# Substitutions in a minibinder against a RelE/ParE family toxin

The target is a type II toxin-antitoxin system RelE/ParE family toxin from Sphingomonas.

Target sequence: MALIWTEGAIADLEHIRRYLGAIGRGAETRLAWAAIDTARRLDAYADHPAGCHDVALLRPFVLRVHGAGPTGFVLSVRQRGGAIR

Starting binder: SSEIIITLYLGTVEANLDGREQRVVVNQTIRTTDPKEAERQKKENEKLGKDKDALKRWVEEAWKKVESQ

Predicted structure:
């Protein structure tokens, strides 16, 4: 599977990394591991539905992915308001 | 199961997505149980990454496919 990170998505990740680094408590390290794990999980879902969808990264952050078959474009990383339970 | 997983950085290219040139980072994950297939895909991806014009075209073609769905 190919995963293509747009410039905006990389900038978003960098902003989040800096924010988490300022908080501490290992949050920046958890983001790094979450990104690696998410890339591996995206490979497992290479044939997911076409179009834009969100992929969990590290609560509350999600990747916005635009995909078709074995190729996905990571458009952004953002804080998604999760469903209140 | 002896599944081989290789994530490759193919390169960074400027590609026209949705009418805008932007720098994009291209990763390829190879997932197979066959070492010969893993090596074949690795060589093929490395060859693509060495040719920035080809990589740019590949990205733009992939975007058109994604956008049409």

All structures and effects described here come from computation, and none from experiment.

Design 1. The A62F variant's predicted affinity sinks below that of the running best, the starting binder. Ala62, in the binder's second helix, rests against the target's Phe73. Phenylalanine keeps that contact and also reaches the target's Pro70 and Thr71. Touching more residues does not help here, perhaps because a small side chain lets the helix sit closer.

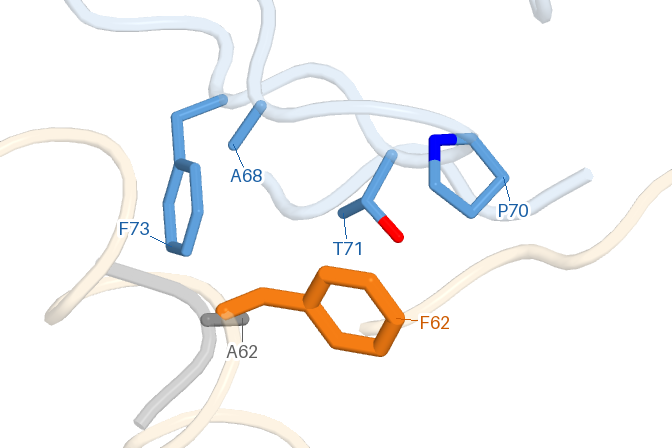
A62F, with the old side chain in gray, the new one in orange, and target residues Ala68, Pro70, Thr71 and Phe73 in blue. Dashes in these pictures mark polar contacts in a single prediction; a bond that most other predictions lack is treated as absent in the text.

Design 2. Together, R23K, V25T, V66P and E67Q are predicted to weaken binding. In the binder's second strand, Lys23 and Thr25 keep their backbone pairing with the target, but a further hydrogen bond to its Glu7 and a contact with its Ile10 disappear. In the second helix, Pro66 loses all of valine's contacts with the target's His66, Gly67, Ala68 and Phe73, and Gln67 makes no lasting contact. Proline tends to disrupt helices, though it cannot be singled out here.

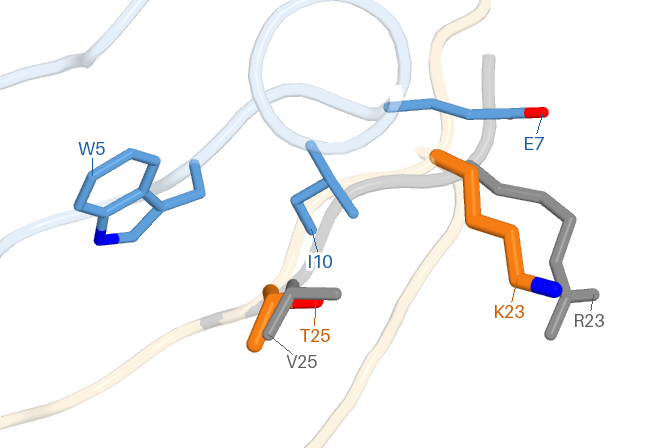
V25T and R23K beside target residues Trp5, Glu7 and Ile10.

Design 3. Q28S leaves the binder's modelled hold on the target about as it was. The binder's Gln28, in the second strand, lies against the target's Ala2, whereas serine hydrogen-bonds to the backbone of neighbouring Met1. One small interaction seems to offset the other, and the substitution is not kept.

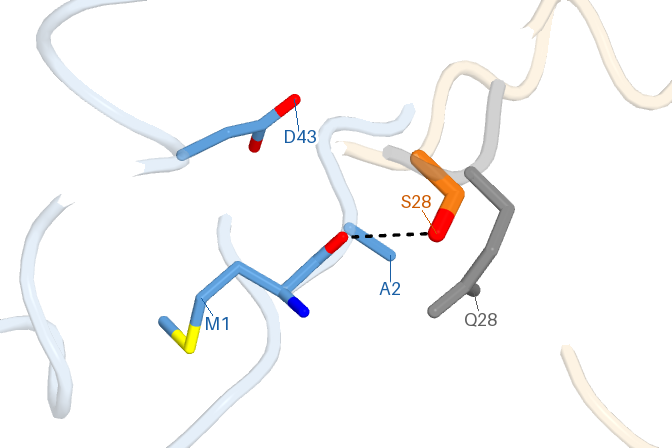
Q28S with target residues Met1, Ala2 and Asp43.

Design 4. Should V66Y be adopted, the target is expected to be held far more weakly. The binder's Val66 fits against the target's His66, Gly67, Ala68 and Phe73. With tyrosine, no reliable bound structure emerges, so there are no new contacts to read. The ring may simply be too large for this spot.

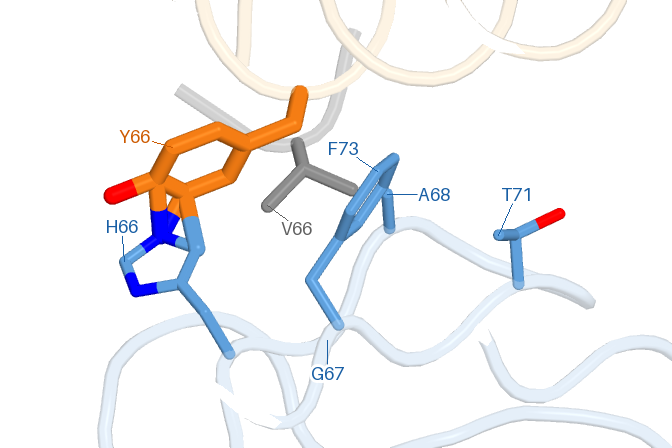
V66Y among target residues His66, Gly67, Ala68, Thr71 and Phe73.

Design 5. With Q22Y, V25D, W63Y and K65I, predicted affinity falls far below the running best. Originally, the binder's Val25 meets the target's Ile10 and its Trp63 covers the target's Phe73 and Leu75, while the other two positions only graze the surface. The variant cannot be placed with confidence. A charge beside Ile10 and a smaller ring at binder position 63 are both plausible costs.

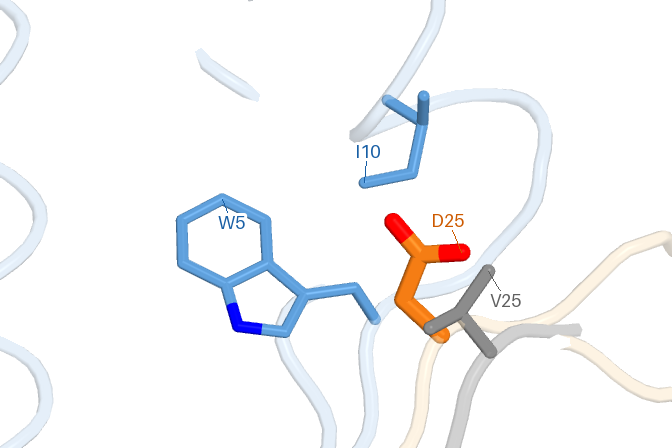
V25D next to target residues Trp5 and Ile10.

Design 6. V26Y greatly weakens predicted binding. The binder's Val26 sits midway along the second strand, against the target's Ile4, and the tyrosine variant has no dependable binding arrangement. Valine is compact and well suited to strands, and a bulky ring here may crowd the pairing of the two chains.

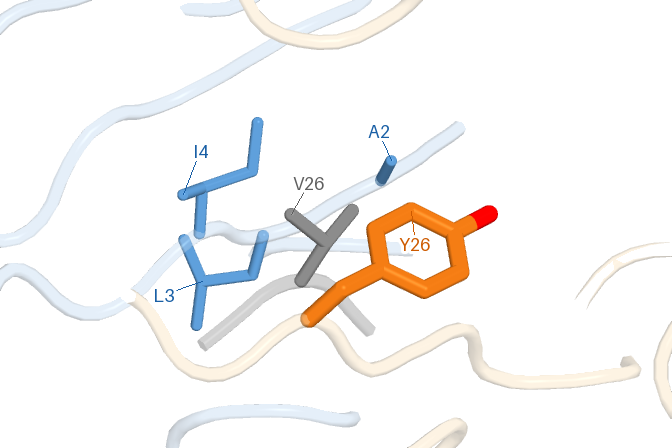
V26Y alongside target residues Ala2, Leu3 and Ile4.

Design 7. E14P leaves the binder's computed hold on the target tighter, and this design becomes the running best. Neither glutamate nor proline at this position in the binder's first strand stays in contact with the target. Elsewhere, the binder's Gln28 gains hydrogen bonds to the backbone of the target's Met1 and Ala2. The effect is presumably indirect, with proline's restricted backbone perhaps adjusting how the strands sit.

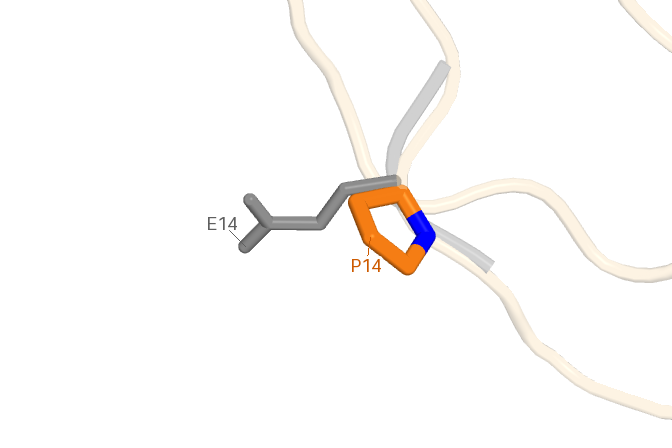
E14P, with no target residue near enough to be drawn.

Design 8. Should L17F, V59I, E67L and Q69H be adopted, the predicted hold becomes much weaker. In the running best, the binder's Leu17 and Val59 both touch the target's Phe73, with Val59 also meeting its Ile4. The binder's Glu67 brushes the target's His66, and its Gln69 lies on the target's Ala68. The new complex is too uncertain to interpret, although enlarging two side chains around Phe73 could overfill that space.

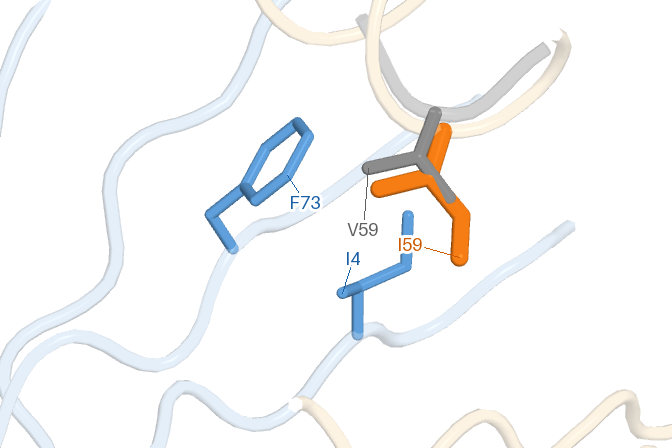
V59I with target residues Ile4 and Phe73.

Design 9. The V66Q variant's computed affinity drops below the running best. The binder's Val66 now contacts the target's His66, Gly67, Thr71 and Phe73, whereas glutamine reaches only His66 and Ala68. Hydrogen bonds from the binder's Gln22 and Gln28 to the target's Glu7 and Ala2 also go. A flexible, polar side chain seems a poor replacement for valine beside an aromatic ring.

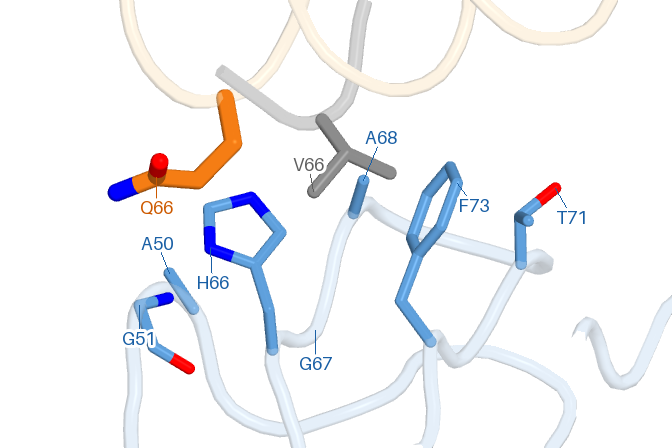
V66Q amid target residues including His66, Gly67, Ala68, Thr71 and Phe73.

Design 10. N27F has no clear effect on predicted binding. The binder's Asn27 pairs with the target's Leu3 through the backbone, and phenylalanine preserves that bond while adding contact with the target's Trp5. This second-strand position appears to contribute mainly through its backbone, and asparagine stays.

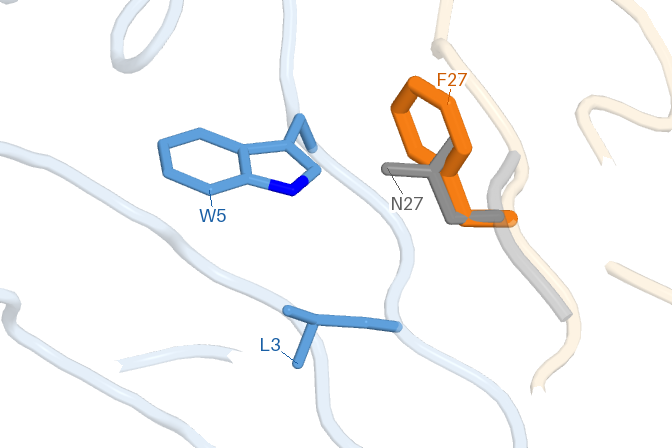
N27F beside target residues Leu3 and Trp5.

Design 11. Q28W, N45L, E67V and S68A leave the modelled hold much tighter, and all four join E14P in the running best. The binder's Trp28 gives up glutamine's hydrogen bonds but lies against both Met1 and Ala2 of the target. Its Val67 settles on the target's His66, which glutamate only brushed, while its helical Leu45 and Ala68 make no lasting contact. The binder's Thr7 and Thr29 gain interactions with the target's Asp43, and Thr29 with its Ala44, although the binder's Gln22 loses a hydrogen bond and its Val59 leaves the target's Ile4. Better nonpolar packing is a reasonable explanation, but no single substitution can take the credit.

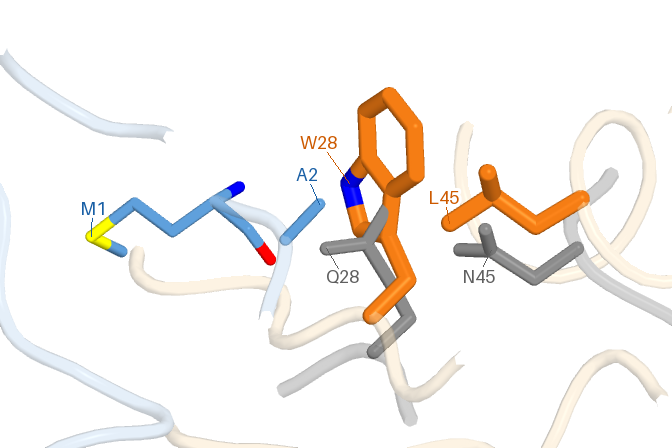
Q28W and N45L, with target residues Met1 and Ala2.

Design 12. Should R23K, V24L, V25L and V66L be adopted, the target is expected to be held far more loosely. The binder's Lys23 loses backbone pairing with the target's Glu7, while the leucines keep most of the valines' contacts. At the target's Asp43, a salt bridge from the binder's Arg31 appears, but the Thr7 contact and Thr29 backbone-directed hydrogen bond go. The longer leucines may shift the binder, though their effect cannot be separated from lysine's.

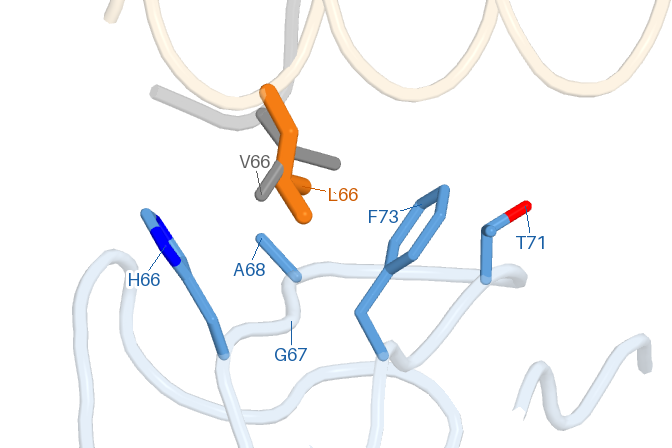
V66L among target residues His66, Gly67, Ala68, Thr71 and Phe73.

Design 13. With R23K alone, predicted affinity sinks far below the running best. Lysine keeps the positive charge and the hydrogen bonds to the target's Glu7, so local contacts do not explain the loss. Farther away, the binder's Thr7 leaves the target's Asp43 and its Gln22 leaves the target's Thr6, hinting at a shifted fit. This seemingly conservative substitution could account for much of the previous design's decline.

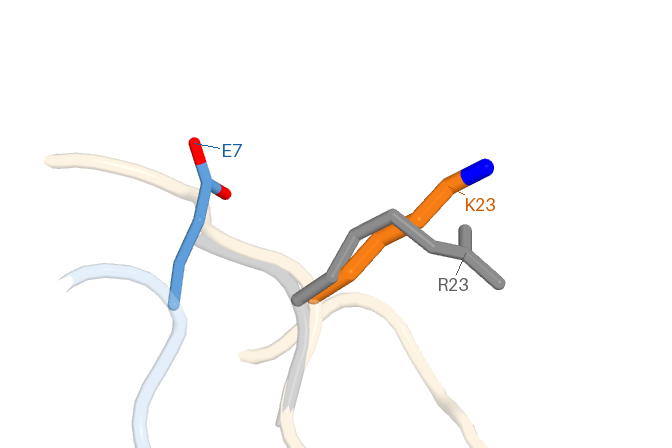
R23K beside target residue Glu7.

Design 14. Q22T, R23I, W28I and R31A sharply weaken computed binding. All lie in the binder's second strand. Ile23 stays paired with the target's Glu7, but Thr22 only skims the target's Thr6 and Glu7. Ile28 and Ala31 both lose contact with the target's Met1, and arginine's hydrogen bond to the target's Ala44 backbone disappears. Smaller side chains probably loosen both ends of the strand.

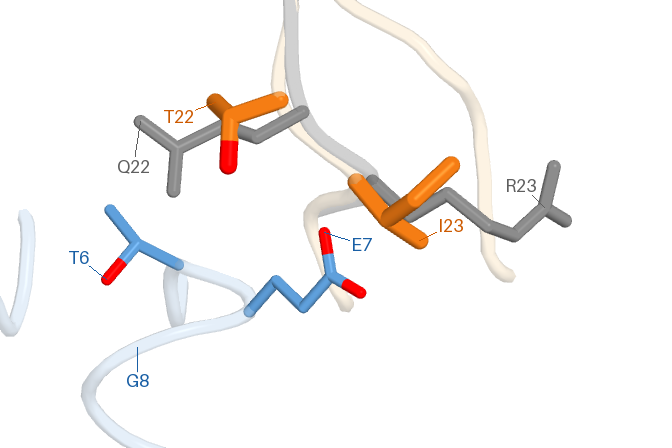
R23I and Q22T with target residues Thr6, Glu7 and Gly8.

Design 15. S2K, P14T, L45A and G49A leave the predicted hold much looser. None of these binder positions steadily touches the target before or after, yet the binder's Gln22 and Trp28 lose contact with the target's Thr6 and Met1, respectively. An effect through the binder's own fold seems likely. Removing the previously helpful Pro14 may contribute, as may the substitutions in the opening loop and first helix.

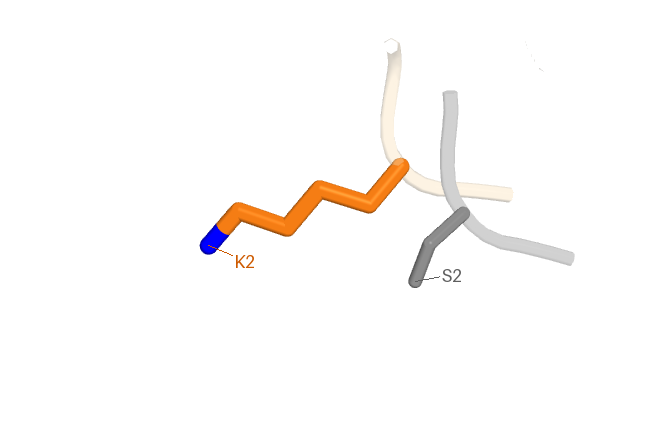
S2K, with no target residue close enough to show.

Design 16. Should R23S be adopted, the target is predicted to be held more weakly. The binder's Ser23 retains the hydrogen bonds to the target's Glu7, while its Gln22 trades contact with the target's Thr6 for a bond to the Glu7 backbone. Neutral serine costs less than lysine does, so charge alone cannot explain the preference for arginine.

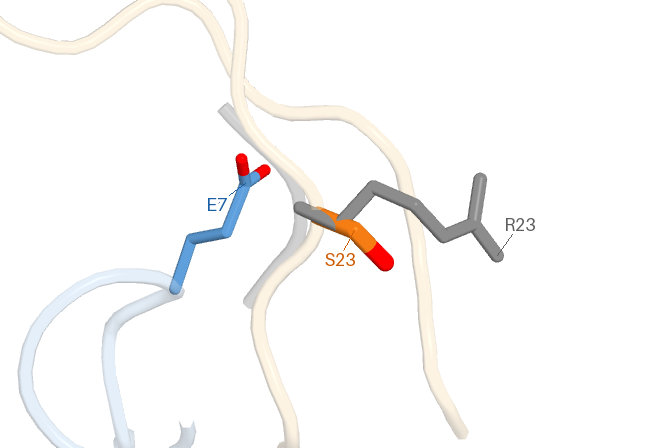
R23S next to target residue Glu7.

Design 17. The R23Y variant's modelled affinity falls far below the running best. Tyrosine keeps backbone pairing with the target's Glu7 but loses the additional hydrogen bond to that residue. As with lysine, the binder's Thr7 and Gln22 part from the target's Asp43 and Thr6, suggesting that this position influences how the whole strand lies.

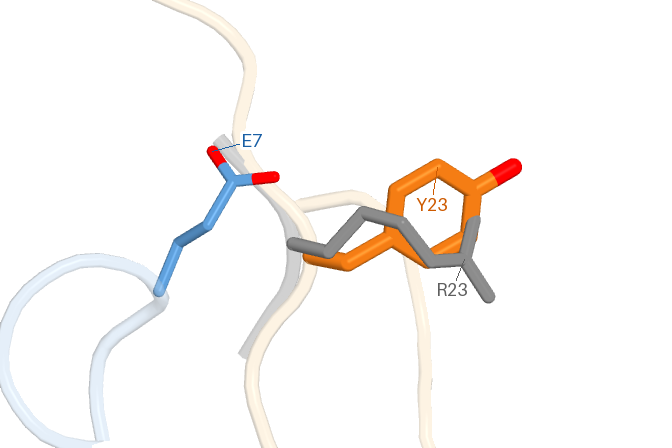
R23Y with target residue Glu7.

Design 18. V26L greatly weakens predicted binding. Leucine still touches the target's Ile4, but the binder's Arg23 loses a hydrogen bond to the target's Glu7, and its Thr7 and Gln22 again leave the target's Asp43 and Thr6. New hydrogen bonds elsewhere do not compensate. Together with V26Y, this suggests little room for anything larger than valine.

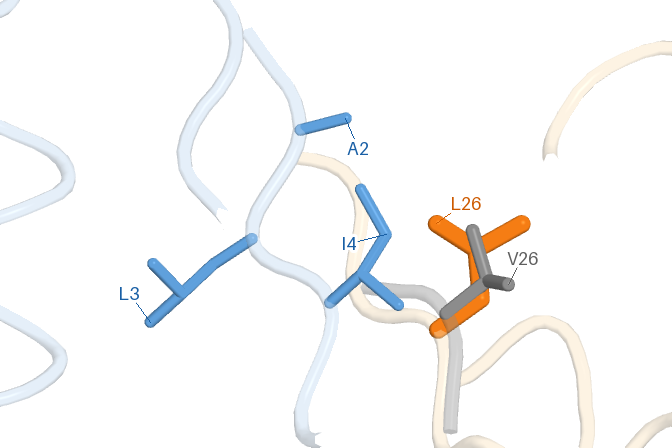
V26L alongside target residues Ala2, Leu3 and Ile4.

The best design overall is design 11, which carries E14P, Q28W, N45L, E67V and S68A and is predicted to bind far better than the starting binder.

Final sequence: SSEIIITLYLGTVPANLDGREQRVVVNWTIRTTDPKEAERQKKELEKLGKDKDALKRWVEEAWKKVVAQ

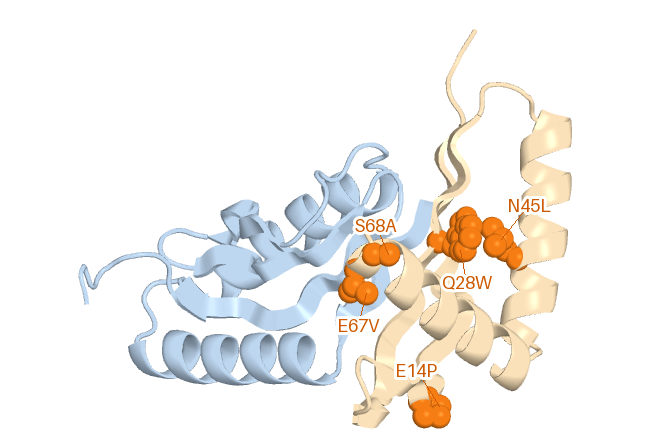
The final complex, with the target in pale blue, the binder in pale orange, and side chains that differ from the start as orange spheres.

The predictions favor a binder whose second strand pairs, through the backbone at positions 23, 25, 27 and 29, with the target's Glu7, Trp5, Leu3 and Met1. Along that strand they prefer arginine at 23 and compact valine at 26, while 27 accepts either asparagine or phenylalanine. Valines at 24 and 25 supply nonpolar contacts with the target's Ile4 and Ile10, though neither is tested alone. A second patch surrounds the target's Phe73 with the binder's Leu17, Val59, Ala62, Trp63 and Val66, and small nonpolar side chains are preferred at 62 and 66.

The predictions also favor the binder's Pro14, away from the interface, and, as a group, Trp28, Leu45, Val67 and Ala68, which bring nonpolar side chains onto the target's Met1, Ala2 and His66. They disfavor replacing the binder's Arg23, even with lysine, adding bulk at 26, 62 or 66, and placing a polar side chain at 66.